# Changing a minibinder against a restriction endonuclease

The target is a restriction endonuclease, or possibly one domain of it, from unclassified Candidatus Omnitrophota.

Target sequence: MNPDMVAEQTTLLEVKSKVISVLQKLYRNDAILFERNNRKGLCERALVFRFGLYLQGAFPDYFVDCDFNSHSRDGRTFSGKPIPNRDGTTTDRFVDIIVHKRGLSGLDSDFICFEIKKWNNTNTKAAEKDQNNLRILTSEYGYKYGFYLILGRSLNSTQWAIYGRNGYFEPKRAVL

Starting binder: MSDVELLEVLIKALEILKELASDISDDEDDELTFEIYDIILILYEIIIKVMKEIKKQQKEEKKKKKN

In silico complex, binder last:
């Protein structure tokens, strides 16, 4: 096994363990957000906020921002990253959460992006769009990892798909 | 036991603990299940430490071969 692959596997494993620890805090501390009577849309945004809060604690050397898609070049900040659709059109796109260093670009500034869905979100077209966003952000825009998180009713039923640079992809599987 | 052999054992232990958490969990996690998750996270930390030690040993072996 070459040393660059070992270093890449170690970094991904560190990120995975931090994400799992964040998920554990979410399920342990915020159980009420998972109760059956909560509205689908309201609970999802609350879950995303709580996840981001705990994620900031896990990555203290980065900024964790929600609904964020800015690009800095030549000292100016632009909203939206133009991501091409399969039909050749482009759309500015936001992901639920990013882990990055603000106002910079390049390999060390864009670290992780997240799309987060609740277990009862059945919109397959939106799911495909969100996953394509993560693929593009990691393959074209320099994010090292993209996590597509499907929050289950418990940590044990939570799944992820993981995108990385150079077409790296882990298909959907249980986080545990 | 070598560090590589240790890593292999730790990875097997991790998979066993993940299966245990799956077997005892239901729609709602209880405190026992969260305690198993705590152990899984500790095991991740240990695995990462062992991987870093293996990397250090590989760098040292590379230096010896150059000399």
């Amino acid at each position: 096994m070459n040393p660059d692959m070992v270093a890449e596997q170690t970094t991904l494993l560190e990120v995975k363990s931090k994400v799992i620890s964040v998920l554990q805090k979410l399920y342990r501390n915020d159980a009420i957000l998972f109760e059956r009577n909560n509205r689908k849309g309201l609970c999802e945004r609350a879950l995303v906020f709580r996840f981001g809060l705990y994620l900031q604690g896990a990555f203290p050397d980065y900024f964790v921002d929600c609904d964020f898609n800015s690009h800095s070049r030549d000292g100016r900040t632009f909203s939206g990253k133009p991501i091409p659709n399969r039909d050749g059109t482009t759309t500015d796109r936001f992901v639920d959460i990013i882990v990055h260093k603000r106002g910079l670009s390049g390999l060390d500034s864009d670290f992780i992006c997240f799309e987060i869905k609740k277990w009862n979100n059945t919109n397959t077209k939106a799911a495909e769009k969100d996953q394509n966003n993560l693929r593009i952000l990691t393959s074209e825009y320099g994010y090292k990892y993209g996590f597509y998180l499907i929050l289950g009713r418990s940590l044990n039923s939570t799944q992820w798909a993981i995108y990385g640079r150079n077409g790296y992809f882990e298909p959907k599987r249980a986080v545990l | 036991m070598s560090d590589v052999e240790l890593l292999e054992v730790l990875i097997k232990a991790l998979e066993i603990l993940k299966e245990l958490a799956s077997d005892i969990s239901d729609d709602e996690d209880d405190e026992l299940t969260f305690e198993i998750y705590d152990i899984i996270l500790i095991l991740y930390e240990i695995i990462i430490k062992v991987m870093k030690e293996i990397k250090k040993q590989q760098k040292e072996e590379k230096k010896k071969k150059k000399n």

All structures and binding effects described here come from computation rather than measurement.

## Round 1: F34T

Problem: Phe34 sits early in the binder's second helix. What happens when the smaller threonine replaces it?

Solution: The predicted effect is strongly negative. Phe34 rests against the target's Gln24, Tyr27 and Arg28, and its backbone hydrogen-bonds to Gln24. With threonine, no reliable bound arrangement emerges, which suggests that this patch depends on the fit of the phenyl ring. The starting binder remains the working design.

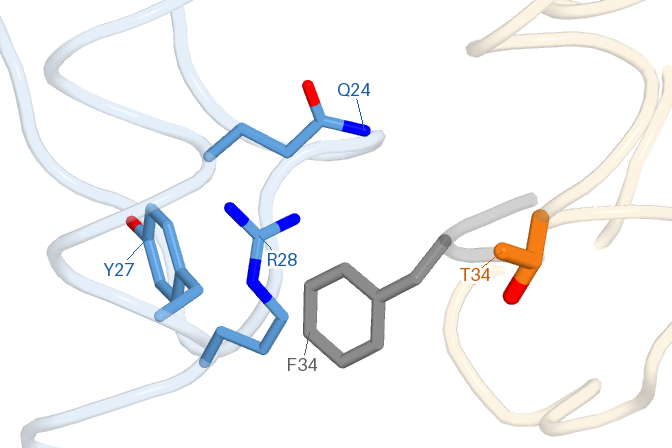
F34T, with the old side chain in gray, the new one in orange, and target residues Gln24, Tyr27 and Arg28 in blue. The close-ups each come from a single predicted structure, whose polar contacts are dashed; the text goes by what most predictions agree on, which may be fewer bonds.

## Round 2: F34Y

Problem: How does tyrosine, which adds a hydroxyl to the ring, fare at the same binder position?

Solution: It is predicted to weaken binding greatly. The binder's placement again becomes uncertain, so aromatic character alone seems insufficient. The hydroxyl may crowd the patch around the target's Tyr27 or be buried without a partner. Phe34 stays.

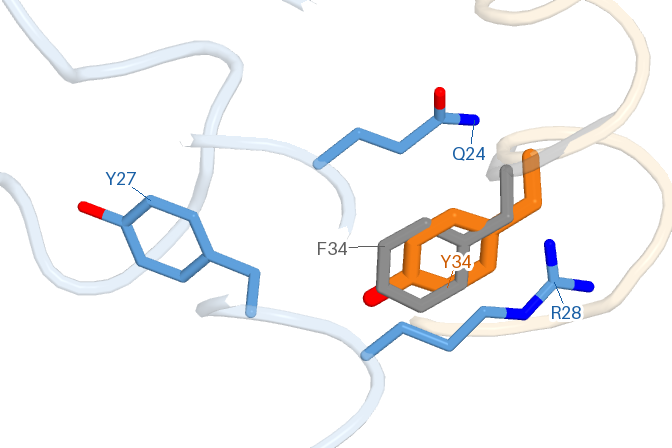
F34Y beside the target's Gln24, Tyr27 and Arg28.

## Round 3: D26L

Problem: Asp26 lies in the loop between the binder's helices. What does a hydrophobic leucine do there?

Solution: Predicted affinity falls. Asp26 only grazes the target's Ser154, and leucine finds no lasting contact. The binder's Glu28 now meets Ser154, but its Asp29 loses a hydrogen bond to the backbone of target Leu155. The loop may have shifted unfavorably, and the change is dropped.

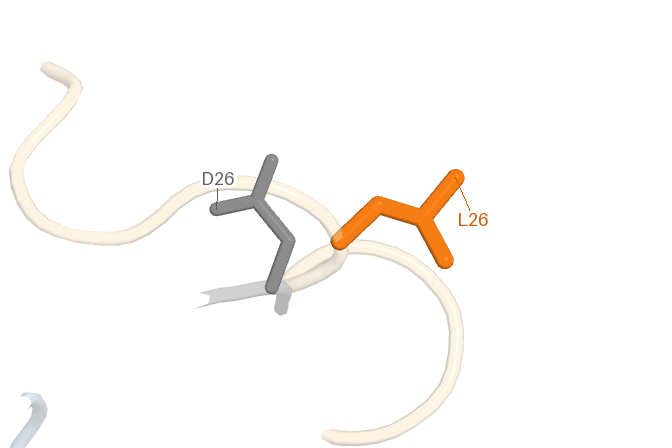
D26L, with no target residue near enough to draw.

## Round 4: D38Y

Problem: What follows when Asp38, in the binder's second helix, becomes tyrosine?

Solution: The result is a large predicted loss. Asp38 hydrogen-bonds to the target's Gln24 and forms a salt bridge with its Arg28, whereas the tyrosine variant cannot be placed with confidence. A bulky neutral ring cannot supply that charge pairing, which probably explains the loss. Asp38 is retained.

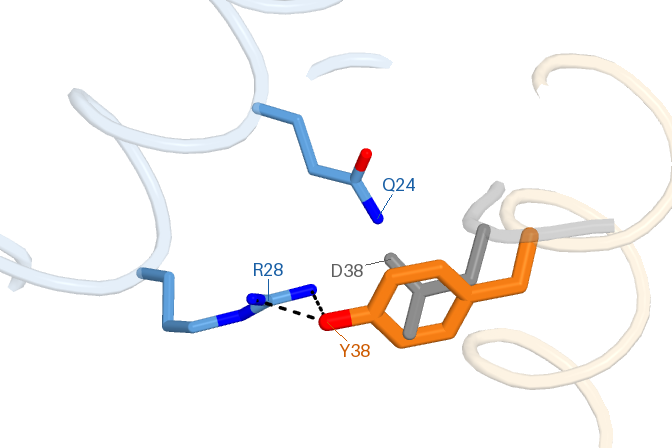
D38Y with target residues Gln24 and Arg28.

## Round 5: S22D

Problem: Ser22 belongs to the binder's first helix. How does a negatively charged aspartate compare?

Solution: It comes out behind in the prediction. Serine only brushes the target's Asn156, while aspartate lies against it and makes a hydrogen bond. The binder's Ser25 also gains a hydrogen bond to Asn156. These added contacts do not explain the loss, and Ser22 stays.

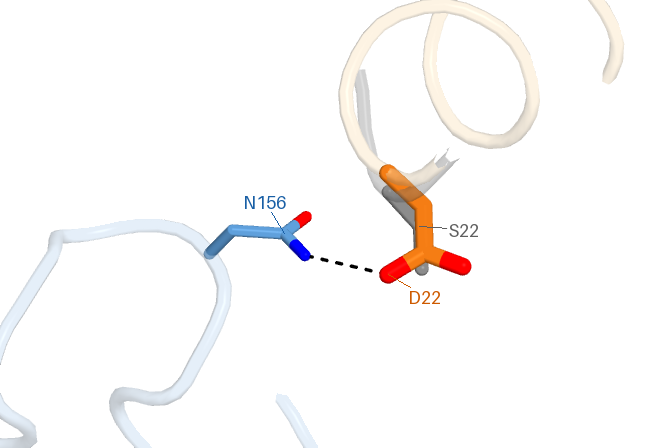
S22D next to the target's Asn156.

## Round 6: A21Y

Problem: What is the effect of enlarging Ala21, also in the binder's first helix, to tyrosine?

Solution: Predicted affinity falls sharply. Alanine makes only glancing contact with the target's Asn156, and tyrosine leaves the binder without a dependable placement. There may be too little room for a ring here, so a light contact need not mean spare space. The working design keeps Ala21.

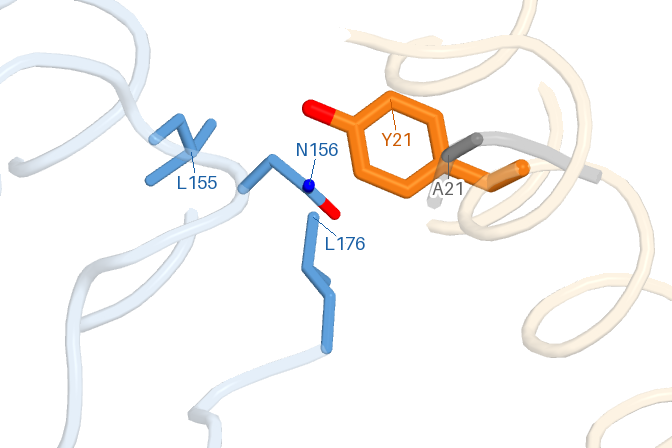
A21Y near target residues Leu155, Asn156 and Leu176.

## Round 7: K55E

Problem: Lys55 sits late in the binder's second helix. What does reversing its charge with glutamate do?

Solution: The change is predicted to strengthen binding. Lysine hardly reaches the target's Ala7, while glutamate settles against it. No new salt bridge appears, so the benefit may come from removing a long, positive side chain that suits this spot poorly. K55E enters the working design.

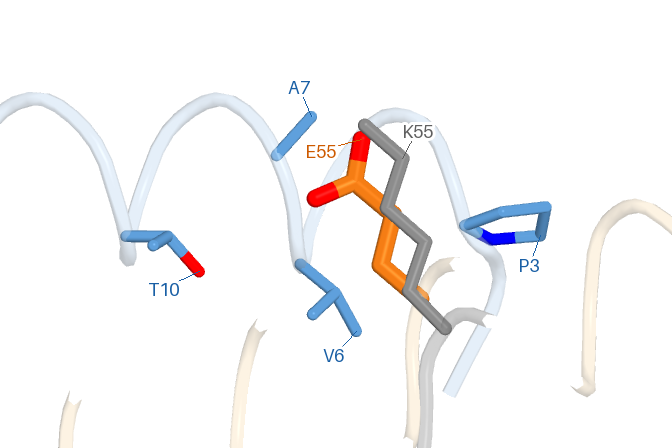
K55E with the target's Pro3, Val6, Ala7 and Thr10.

## Round 8: E55A

Problem: What happens if the binder's new Glu55 is trimmed to alanine?

Solution: Predicted affinity is about level. Alanine touches the target's Val6, where glutamate touches Ala7. Since a small neutral residue does about as well, the earlier gain probably owes more to losing lysine than to adding a negative charge. Glu55 remains in the working design.

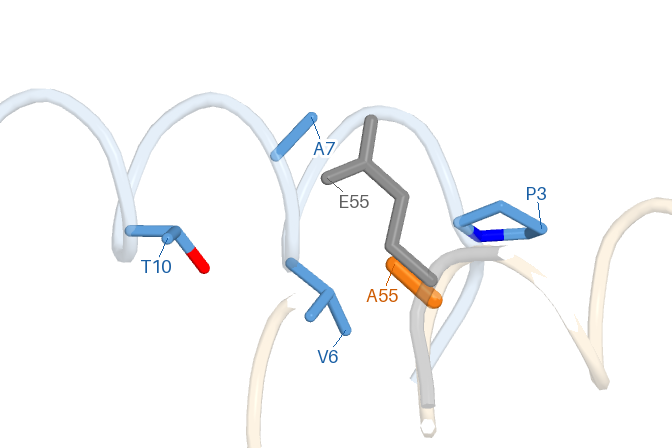
E55A with the target's Pro3, Val6, Ala7 and Thr10.

## Round 9: L41V

Problem: Leu41 lies in the binder's second helix. How does valine, another hydrophobic residue, perform there?

Solution: It comes out far behind in the prediction. Leucine contacts the target's Ile20 and Ser21, but valine reaches only Ser21. Lost hydrophobic contact with Ile20 is a likely cause, and valine's lower preference for helices may contribute. Leu41 is kept.

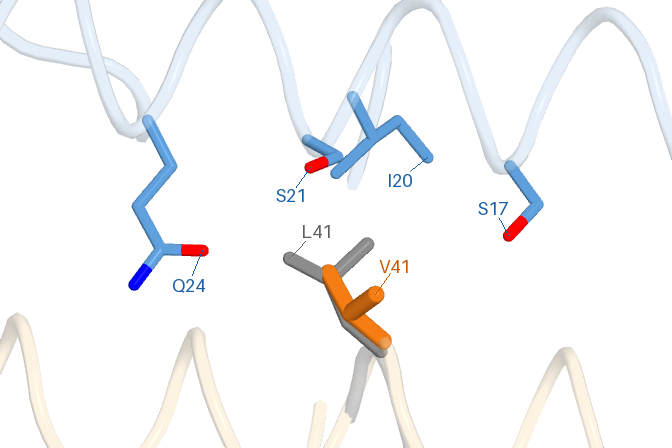
L41V facing target residues Ser17, Ile20, Ser21 and Gln24.

## Round 10: D29E

Problem: Glutamate has the same charge as the binder's loop residue Asp29 but is a methylene longer. What does the swap do?

Solution: Predicted affinity rises. Asp29 touches the target's Ser154 and hydrogen-bonds to the backbone of Leu155. Glutamate keeps these contacts, nestles against Leu155 and also bonds to the backbone of target Asn156, although the binder's Tyr37 loses its own bond to that backbone. The extra reach appears to suit this target loop. D29E is carried forward with K55E.

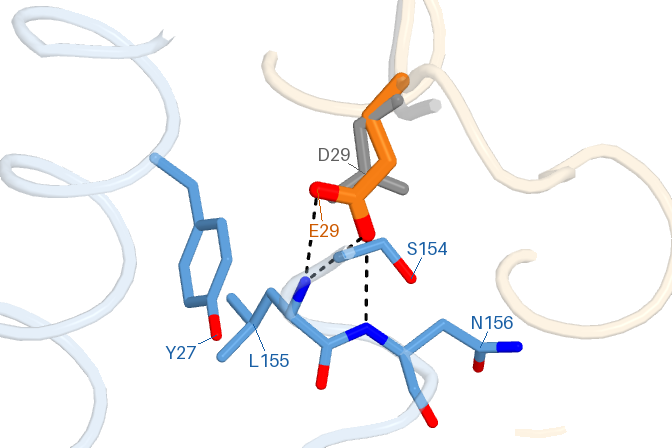
D29E among the target's Tyr27, Ser154, Leu155 and Asn156.

## Round 11: L20I

Problem: What comes of exchanging Leu20, in the binder's first helix, for its isomer isoleucine?

Solution: The predicted effect is roughly neutral. Neither side chain holds a contact with the target, which may explain the tolerance. The binder's Asp27 gains a contact with target Arg153, without evident benefit. Leu20 stays.

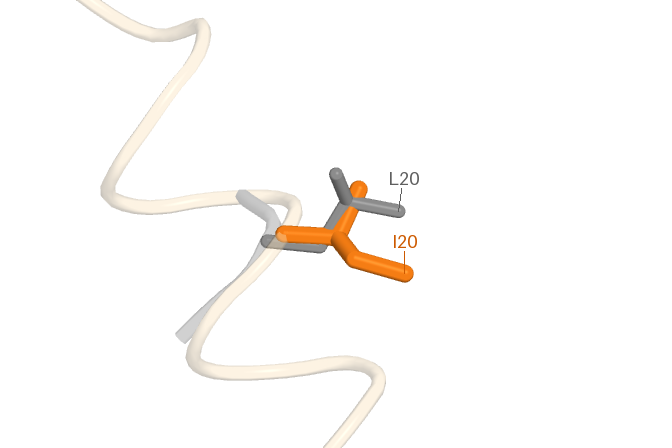
L20I, with no target residue close enough to show.

## Round 12: F34E

Problem: How does the working design respond to an acidic glutamate in place of its Phe34?

Solution: The predicted loss is large. Glutamate forms a salt bridge with the target's Arg28 but gives up the ring's packing against Gln24, Tyr27 and Arg28. The binder's Glu29 also loses its hold on target Ser154 and Leu155, while binder Ile47 picks up target Leu13. A charge pair apparently cannot replace the fit of phenylalanine, which is retained.

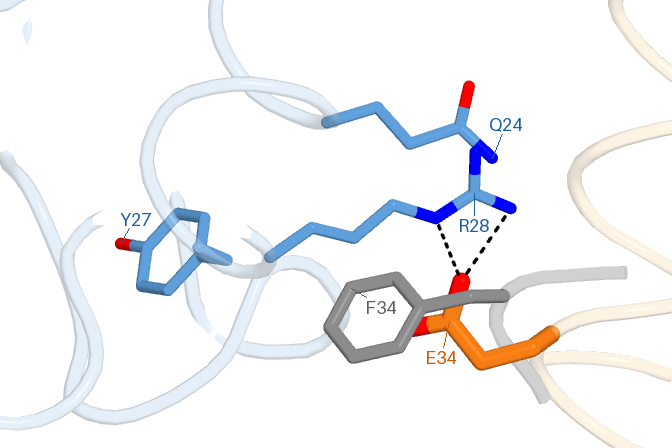
F34E beside target residues Gln24, Tyr27 and Arg28.

## Round 13: I48H

Problem: Ile48 sits midway along the binder's second helix. What does the more polar histidine do here?

Solution: The predicted effect is negative. Isoleucine lies against the target's Leu13 and Glu14, whereas histidine meets Thr10 and Glu14. The binder's Ile47 takes up Leu13, but its Lys52 loses both the Thr10 contact and the salt bridge to Glu14. Histidine may cover Leu13 poorly while displacing a useful neighbor. Ile48 remains.

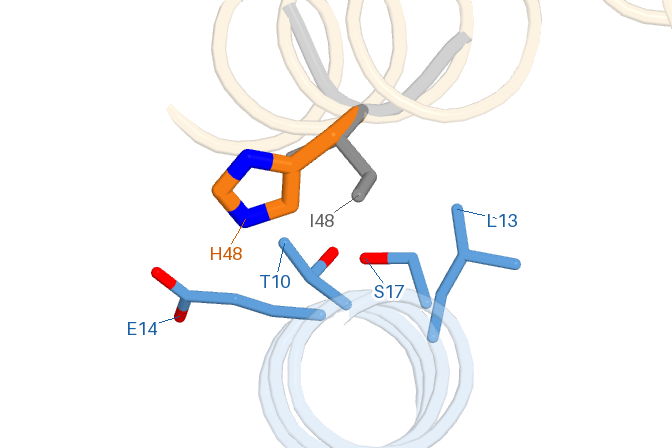
I48H with the target's Thr10, Leu13, Glu14 and Ser17.

## Round 14: Q58M

Problem: Gln58 lies toward the far end of the binder's second helix. How does methionine compare?

Solution: It brings a predicted gain. Glutamine only skims the target's Met1 and Val6, while methionine fits against Met1, Asn2, Pro3 and Val6. The binder's Glu55 also gains contact with Pro3. A flexible nonpolar chain plausibly suits this largely hydrophobic patch better than an amide does. Q58M joins the working design.

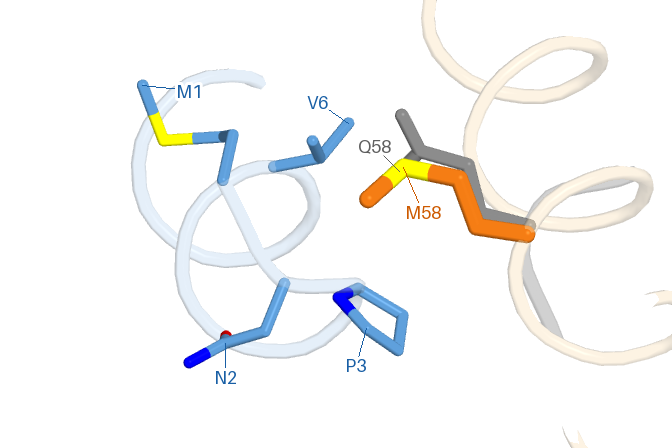
Q58M against target residues Met1, Asn2, Pro3 and Val6.

## Round 15: K62E

Problem: What happens when Lys62, near the binder's C-terminus, becomes the oppositely charged glutamate?

Solution: Predicted binding is essentially unchanged. Both side chains lean on the target's Pro3, suggesting that this contact depends little on charge. Lys62 is kept.

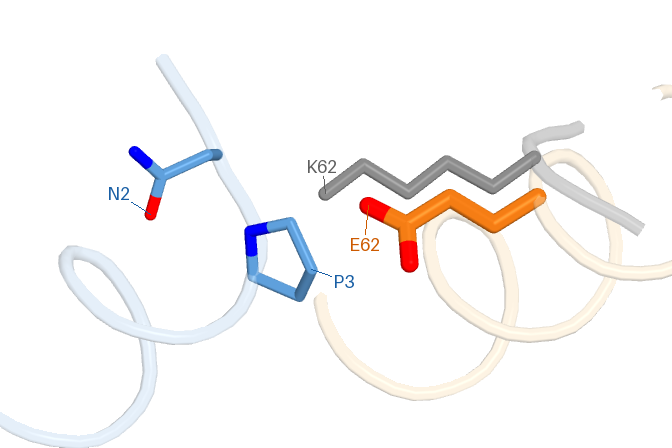
K62E near the target's Asn2 and Pro3.

## Round 16: S22K

Problem: What does a long, positive lysine do in place of Ser22 in the binder's first helix?

Solution: It comes out about even in the prediction. Lysine makes fuller contact with the target's Asn156 than serine does, but as with aspartate, more contact here brings no advantage. Ser22 stays.

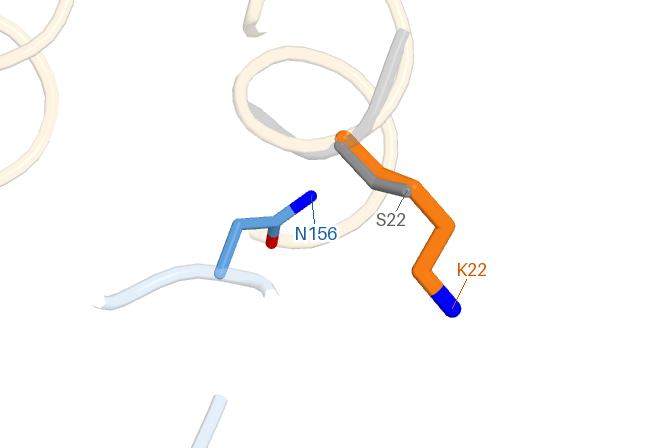
S22K next to the target's Asn156.

## The final design: D29E, K55E and Q58M

The best design overall is the working design from round 14, carrying D29E, K55E and Q58M. It comes out far ahead of the start in the prediction, and its interface is modelled with confidence.

Final sequence: MSDVELLEVLIKALEILKELASDISDDEEDELTFEIYDIILILYEIIIKVMKEIEKQMKEEKKKKKN

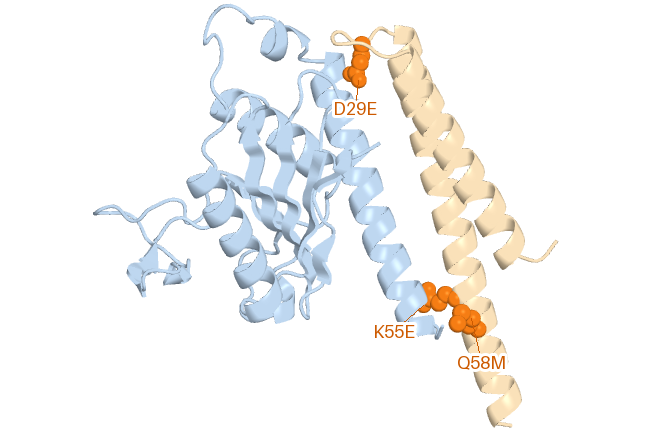
The whole final complex, with the target in pale blue, the binder in pale orange, and the side chains changed by D29E, K55E and Q58M as orange spheres.

## What this target wants from a binder

The predictions favor a long binder helix laid along the target's N-terminal helical face. Binder Phe34 covers target Gln24, Tyr27 and Arg28, with the acidic binder residues Asp38 and Glu31 paired to Arg28. Aliphatic side chains follow, with binder Leu41 reaching target Ile20 and binder Ile48 covering target Leu13. The binder's Tyr37, Tyr44, Met51 and Lys52 also line the interface, though they, like Glu31, are untested.

The predicted gains lie at the ends of this surface. They favor glutamate at binder position 29 to reach the backbone of target Leu155 and Asn156, methionine at 58 for the target's largely nonpolar N-terminus, and glutamate or alanine over lysine at 55.

The predictions argue against replacing the binder's Phe34, even with tyrosine, or shortening Leu41. They also disfavor tyrosine at binder position 21 or 38, histidine at 48, leucine at 26 and aspartate at 22.